# Tuning a helical minibinder against an archaeal DNA repair enzyme

The target is methylated-DNA--protein-cysteine methyltransferase from a Nitrososphaeria archaeon: MQCFNFLYRDVQIGIVLKERKVYLDVLKSWLSRLTIVCNNEGIIVVSFKSTEQVSKELLSKGFTIIKSTDNELLLEAKKQLTEYLSGWRRGFNLPLNIKGTDFQLNVWKEAMKIPYGETISYSELASRIGSPRASRAAGAALASNPTVIIVPCHRVIRKSGDLGGFSGKLGIKRKLLVLERHGRHSVIN

The starting design is a 63-residue minibinder: QRRRKLTKKEREKREEEMFKLFEKIYKKVSKLAEKHGLSPEEQHKKLIELMEVFDELREGYLQ

Folding the sequences together gives this model.
Amino acid sequence: MQCFNFLYRDVQIGIVLKERKVYLDVLKSWLSRLTIVCNNEGIIVVSFKSTEQVSKELLSKGFTIIKSTDNELLLEAKKQLTEYLSGWRRGFNLPLNIKGTDFQLNVWKEAMKIPYGETISYSELASRIGSPRASRAAGAALASNPTVIIVPCHRVIRKSGDLGGFSGKLGIKRKLLVLERHGRHSVIN
Amino acid sequence: QRRRKLTKKEREKREEEMFKLFEKIYKKVSKLAEKHGLSPEEQHKKLIELMEVFDELREGYLQ
Repeated sequence: MQCFNFLYRDVQIGIVLKERKVYLDVLKSWLSRLTIVCNNEGIIVVSFKSTEQVSKELLSKGFTIIKSTDNELLLEAKKQLTEYLSGWRRGFNLPLNIKGTDFQLNVWKEAMKIPYGETISYSELASRIGSPRASRAAGAALASNPTVIIVPCHRVIRKSGDLGGFSGKLGIKRKLLVLERHGRHSVIN
Repeated sequence: QRRRKLTKKEREKREEEMFKLFEKIYKKVSKLAEKHGLSPEEQHKKLIELMEVFDELREGYLQ
């Protein structure tokens, strides 16, 4: 019964069900601490927010959080993020299980097409998703990006060259663009 | 306590100076890691160590 229900549940329930258990870990990095969350289907969160903030948001949505240092998908995500933060990796090979409106998903999918080391404007992004007058809404969708870096919202900037999102710190967006400007030519394929 | 607070313009100038230093450090570490064949993990570890020192200096410079 358990094996049969598990297989049946994975096929039917995994597609329709919103999994309640998620695994959470932290990646220490030179850029910022990253909170990383996944379930059995893919990466759900990569965030600069604290573990406490991410946990509160997930708990409010009814998730059960399992802190794990040995979950295989989180280990692979941490490996690929480490490679990226070292300038060795330009793209990611990770399953994503992110949710949003159709508009948000379209924005995030188009952002993922922006090549490493390149940038486009918010208006160009809006044009690419077939909604050329929706650049402000595209910006809002990018601000709601659940998986920073993997969905590269940092590659979208204002036409003026203004990065937007520069805080009182050196600005994570500026550092990511510097990283990509100086990434290795010879990279992990 | 004894020190005069930085104006907004003074802080912004020092932030920009620190950003330029960050870019120089990142670029040099990348080149040295490539020259010496460091793994991504080894390079990342060195960047963490350097950025901890860098962040301490930055905080002092911006105070």

The binder lays two helices across a site that includes the target's Trp30 loop, the stretch from Thr82 to Trp88, and a helix bearing Arg174, Lys175, Val178, Leu179 and His182. All structures and binding effects here are computed, and none has been tested by experiment. Each mutant is made from, and compared with, the best design so far.

## 1. P40M

Pro40, in the binder's second helix, rests against the target's Glu83 and Trp88 and makes a backbone hydrogen bond with Ser86. Is P40M predicted to strengthen or weaken binding?

It is predicted to weaken it greatly, and the mutant has no reliable modelled placement. Proline's compact, rigid ring probably both fits this spot and sets the start of the helix, which flexible methionine may not do.

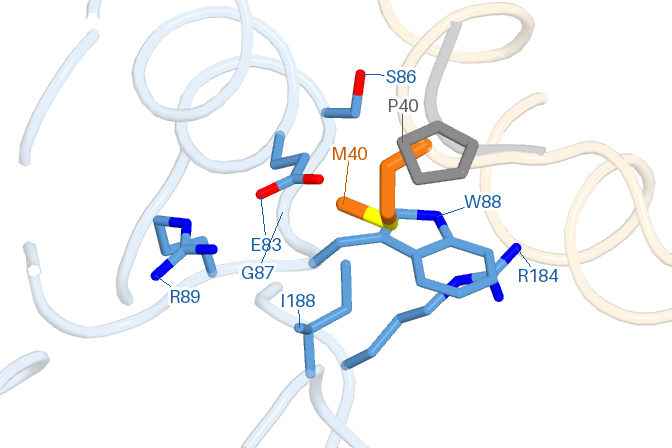
P40M overlaid on the earlier design near target Glu83, Ser86 and Trp88, with the old side chain gray, the new one orange and target residues blue. Dashes in these pictures mark polar contacts in a single prediction; the description keeps to bonds found in a majority of the models.

## 2. S39M and R58M

The binder's loop residue Ser39 grazes target Trp88, while Arg58 in the second helix lies against target Lys169 and Leu170. Do S39M and R58M together compromise predicted binding?

Yes, severely, and no convincing complex emerges. A serine just before a helix often caps it, so losing Ser39 could be the cause, but the two edits cannot be separated.

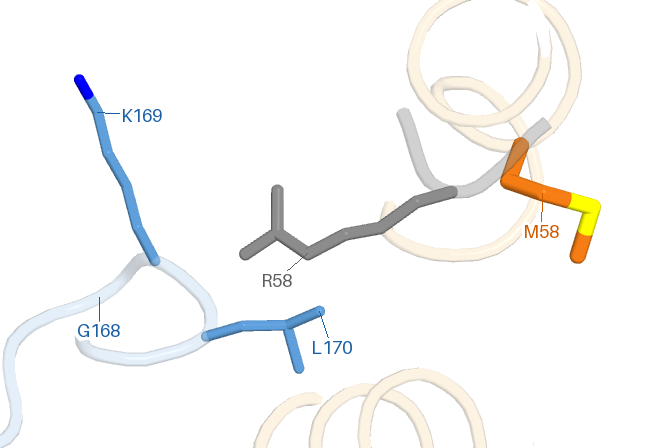
R58M overlaid on the earlier design near target Gly168, Lys169 and Leu170.

## 3. Y26V

Tyr26, in the binder's first helix, contacts the target's Trp30, Leu179 and His182. Does Y26V strengthen modelled binding?

No, modelled binding gets weaker. Valine touches only His182, the binder shifts, and its Phe22 loses Trp30 and Lys175. New target contacts from binder His44 and Leu47 do not compensate. Valine appears too short to bridge the site.

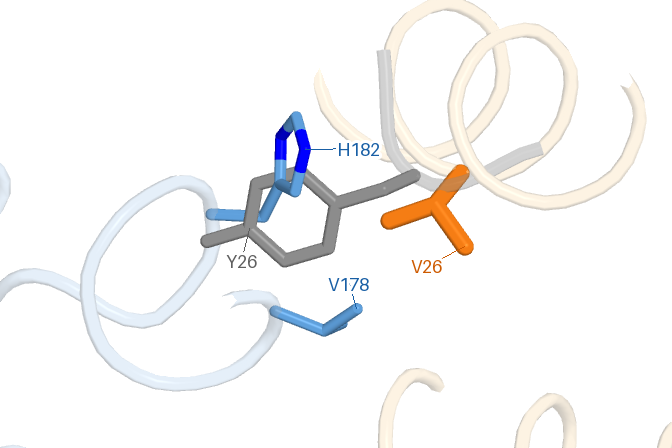
Y26V near target Val178 and His182, with the earlier binder overlaid on the mutant.

## 4. F19A and S30I

In the binder's first helix, Phe19 covers target Leu170, Arg174 and Val178, and Ser30 brushes target His182 and Arg184. True or false: F19A with S30I changes predicted binding very little.

False; predicted binding deteriorates sharply, and the binder's position becomes uncertain. Alanine may give up useful nonpolar surface, or isoleucine may crowd the interface edge. Either could be responsible.

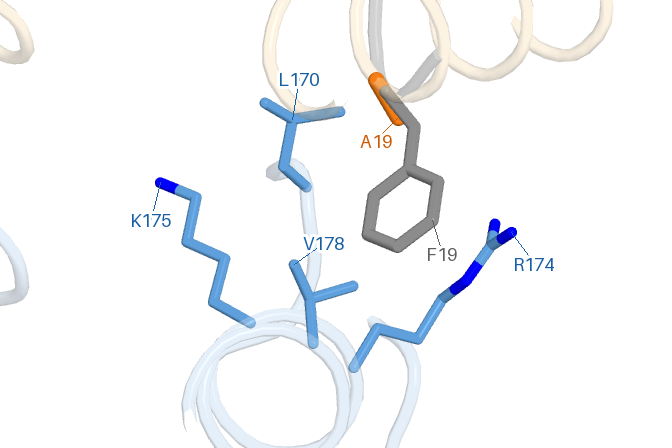
F19A overlaid on the earlier design near target Leu170, Arg174, Lys175 and Val178.

## 5. L47Q

Leu47, in the binder's second helix, sits against target Trp30. Is L47Q expected to strengthen or weaken binding?

It is expected to strengthen it, and this mutant becomes the best design so far. Glutamine also touches Trp30, so the contacts do not explain the gain. Its longer, more flexible side chain may settle against the ring more easily than forked leucine.

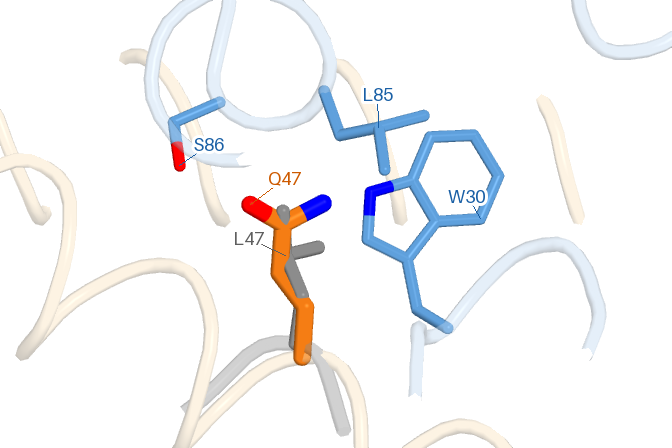
L47Q near target Trp30, Leu85 and Ser86.

## 6. L38V

Leu38, in the binder's loop, makes only glancing contact with target Trp88. Does L38V compromise predicted binding?

Yes, it does. Valine skims Trp88 and Arg184, while binder Glu34 loses a salt bridge to Arg184. Binder Ser30 and Glu34 gain hydrogen bonds to the target backbone, but these are not enough. The shorter side chain may alter how the loop positions the neighboring helix.

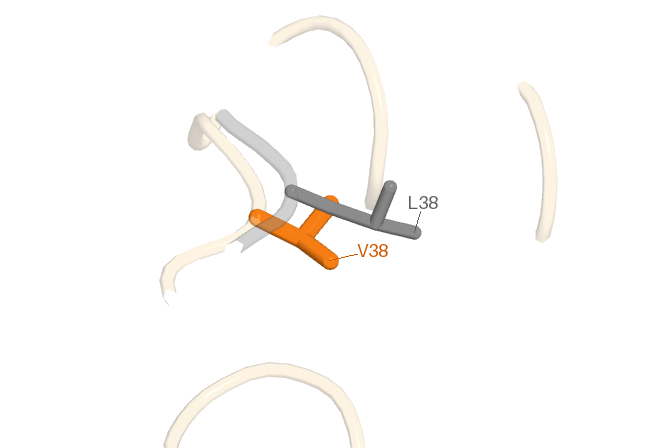
L38V, with no target residue near enough to be drawn.

## 7. Q47M and R58A

The binder's Gln47 touches target Trp30, and its Arg58 now has no stable target contact. Do Q47M and R58A together strengthen modelled binding?

Yes, modelled binding strengthens, and both edits are carried forward. Met47 stays against Trp30, and Ala58 makes no lasting contact. Binder Tyr26 gains hydrogen bonds to the backbone of target Leu85 and Gly87, although Phe19 loses Val178. Methionine plausibly offers glutamine's reach with a surface better suited to an aromatic ring, but the credit belongs to the pair.

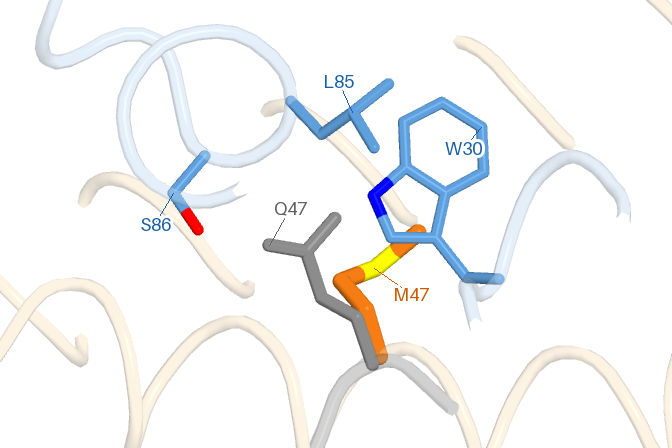
Q47M near target Trp30, Leu85 and Ser86.

## 8. Y26M

The binder's Tyr26 now combines those backbone hydrogen bonds with contacts to target Trp30, Leu179 and His182. True or false: Y26M changes predicted binding very little.

False; predicted binding falls steeply. Methionine retains only His182, and as the binder moves, Phe22 again loses Trp30 and Lys175. A long nonpolar chain seems a poor substitute for a flat ring tipped with a hydroxyl.

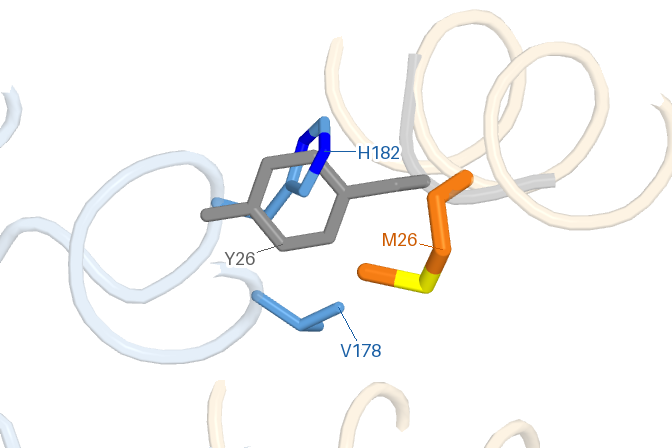
Y26M near target Val178 and His182, with the earlier binder overlaid on the mutant.

## 9. F19A and Q43T

Binder Phe19 now lies against target Gly171, Arg174 and Lys175. Gln43, in the second helix, touches target Ser86 and hydrogen-bonds to its backbone and to Trp88. Are F19A and Q43T together predicted to strengthen or weaken binding?

They are predicted to weaken it greatly. Ala19 keeps only Arg174, and Thr43 touches Ser86 without either hydrogen bond. Binder Tyr26 also loses Trp30 and its backbone partners. Threonine is probably too short for glutamine's role, though alanine may share the blame.

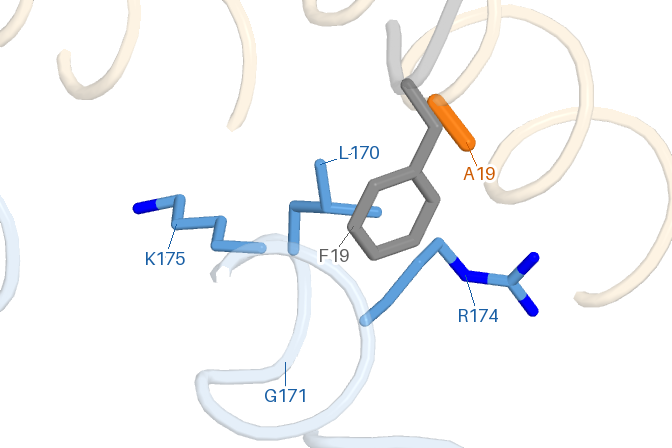
F19A near target Leu170, Gly171, Arg174 and Lys175.

## 10. F19E

The binder's Phe19 has positively charged partners in target Arg174 and Lys175, along with Gly171. Does F19E compromise expected binding?

Yes, heavily, and the mutant cannot be placed with confidence. Opposite charges might seem a good match, but the ring probably rests on the nonpolar stems of those side chains, where a partly buried carboxylate would be costly.

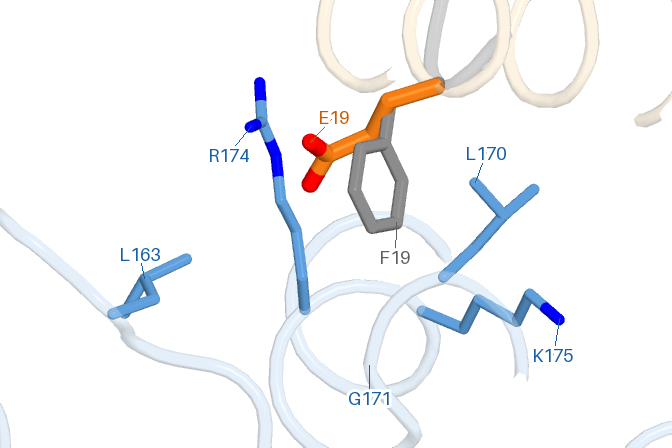
F19E overlaid on the earlier design near target Leu170, Gly171, Arg174 and Lys175.

## 11. F54W

Phe54, in the binder's second helix, has no persistent target contact in the best design so far. Does F54W strengthen predicted binding?

No, predicted binding stays about the same, and the edit is not kept. Tryptophan reaches target Phe166 and Lys175, and binder Glu15 also meets Phe166. Extra contact at this edge appears to add little.

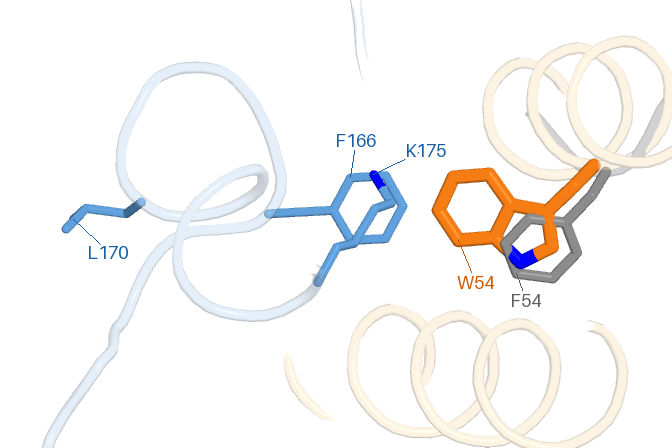
F54W near target Phe166, Leu170 and Lys175.

## 12. F19T and E34Q

Binder Phe19 contacts target Gly171, Arg174 and Lys175, while Glu34, later in the same helix, forms a salt bridge with target Arg184. True or false: F19T with E34Q changes modelled binding very little.

True, and neither edit is kept. Thr19 touches only Arg174, and Gln34 just grazes Arg184. Binder Glu15 replaces Glu16 in a salt bridge to Arg174, while Met51 and Leu62 find new target contacts. With such adjustments, neither the ring nor the Arg184 salt bridge seems essential.

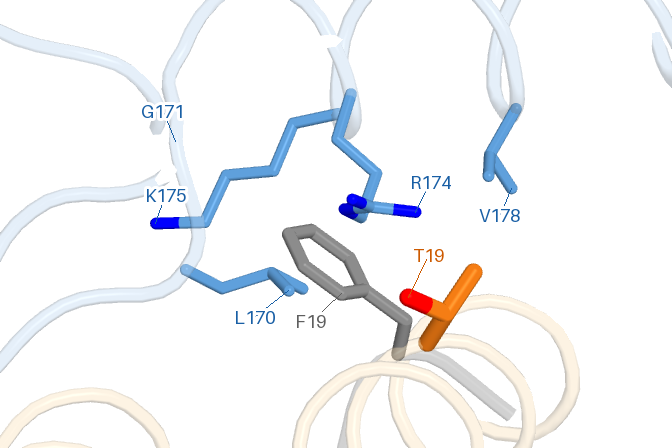
F19T near target Leu170, Gly171, Arg174, Lys175 and Val178.

## 13. E16A and Y26L

In the binder's first helix, Glu16 pairs with target Arg174, and Tyr26 spans Trp30, Leu179 and His182 while bonding to the backbone of Leu85 and Gly87. Are E16A and Y26L together expected to strengthen or weaken binding?

They are expected to weaken it substantially. Ala16 makes no steady contact, Leu26 keeps only His182, and the binder shifts, pulling Phe22 off Trp30 and Lys175. The resemblance to Y26V and Y26M points toward position 26, although the lost salt bridge may contribute.

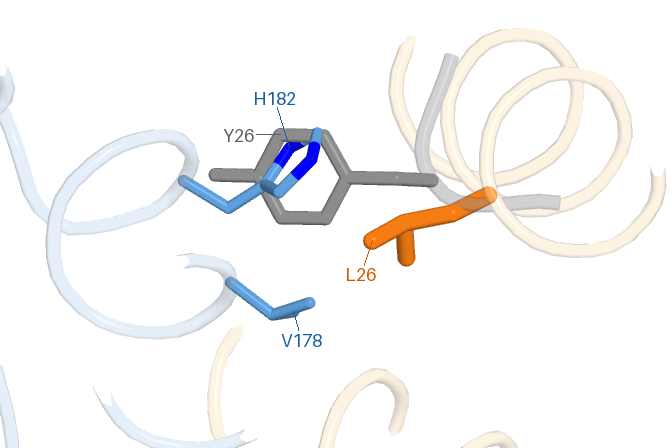
Y26L near target Val178 and His182, with the earlier binder overlaid on the mutant.

## 14. F22V

The binder's Phe22, one turn before Tyr26, nestles among target Trp30, Lys175 and Val178. Does F22V compromise predicted binding?

Yes, it compromises it. Valine reaches only Lys175, and Tyr26 loses its hydrogen bond to target Leu85. The larger ring likely both fills this nonpolar patch and steadies its neighbor.

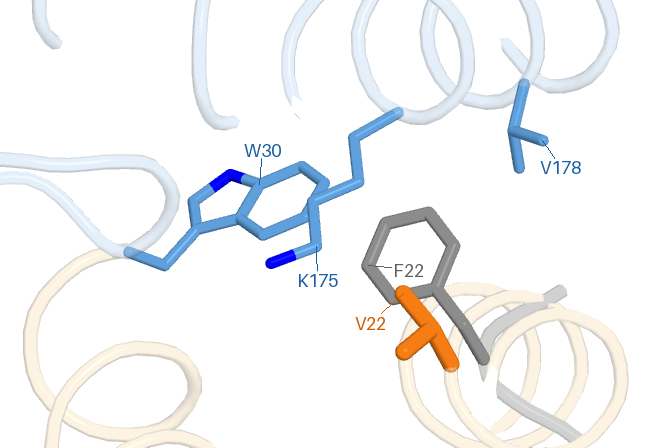
F22V near target Trp30, Lys175 and Val178.

## 15. Y26K and E41D

Binder Tyr26 links target Trp30, Leu179 and His182 to the backbone of Leu85 and Gly87. Glu41, in the second helix, sits near the like-charged target Glu83. Do Y26K and E41D together strengthen modelled binding?

No, modelled binding gets much weaker, with no dependable arrangement of the complex. Lysine probably brings charge into a largely nonpolar pocket while giving up the ring. Aspartate remains negative, and its own effect is unknown.

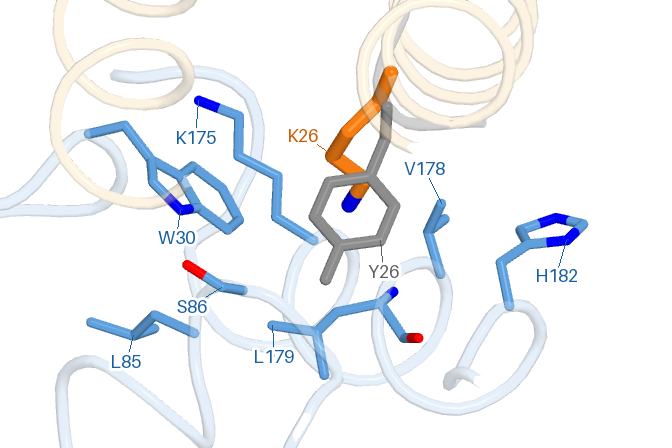
Y26K overlaid on the earlier design near target Trp30, Leu85, Leu179 and His182.

## 16. F19Y

The ring of binder Phe19 rests on target Gly171, Arg174 and Lys175. True or false: adding a hydroxyl through F19Y changes predicted binding very little.

True, so phenylalanine stays. Tyrosine keeps only the Arg174 contact. Together with the threonine mutant, this suggests that the position accepts neutral side chains of quite different sizes.

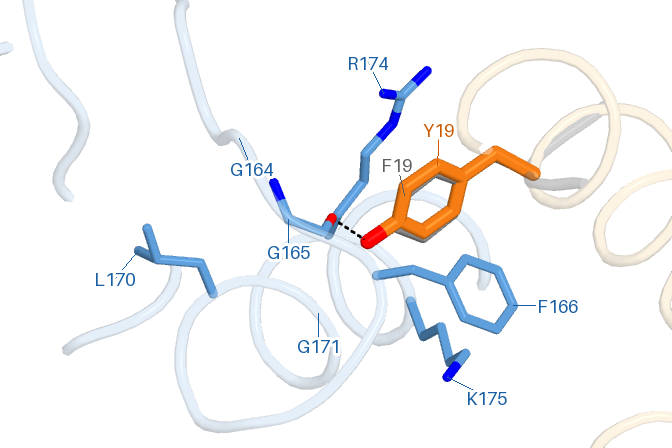
F19Y near target Phe166, Leu170, Gly171, Arg174 and Lys175.

## 17. Y26G

Binder Tyr26 contacts target Trp30, Leu179 and His182 and hydrogen-bonds to Leu85 and Gly87. Is Y26G predicted to strengthen or weaken binding?

It is predicted to weaken it greatly, leaving no credible bound position. Glycine removes the whole side chain and may also loosen the helix.

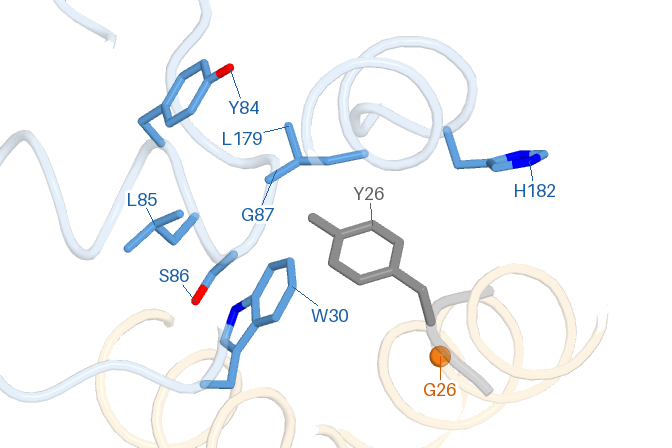
Y26G overlaid on the earlier design near target Trp30, Leu85, Gly87, Leu179 and His182.

## What this target wants from a binder

The best design overall is mutant 7, which differs from the start by L47M and R58A and is predicted to bind far better: QRRRKLTKKEREKREEEMFKLFEKIYKKVSKLAEKHGLSPEEQHKKMIELMEVFDELAEGYLQ

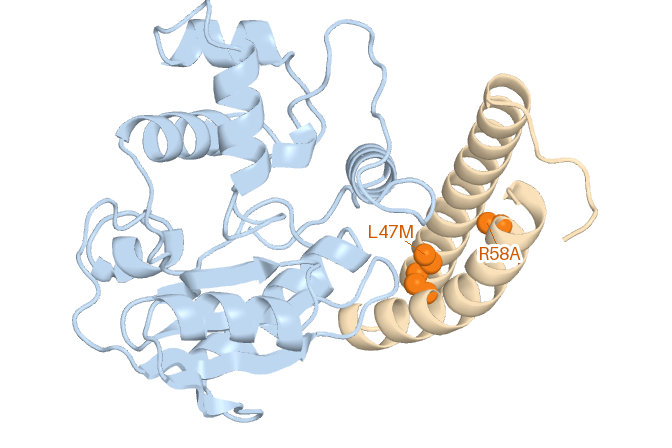
The whole final complex, with the target pale blue, the binder pale orange and side chains that differ from the start as orange spheres.

The predictions favor a binder that surrounds target Trp30. Binder Tyr26 appears central, its ring reaching Trp30, Leu179 and His182 and its hydroxyl likely supplying the backbone hydrogen bonds. Phe22 supports it with a large nonpolar side chain, and Ile48 and Met51 also touch Trp30. At binder position 47, long, flexible side chains are favored over leucine, with methionine best when accompanied by Ala58.

Near target Ser86 and Trp88, the models favor keeping binder Leu38 and Pro40 and, less certainly, Ser39 and the hydrogen-bonding Gln43. Binder position 19 is more forgiving, accepting phenylalanine, tyrosine or, alongside E34Q, threonine.

The predictions argue against replacing Tyr26 with a nonaromatic residue, shrinking Phe22, or placing glutamate at position 19. Alanine there fares poorly too, though only in paired edits. Added bulk at binder position 54 brings more contact without a predicted gain.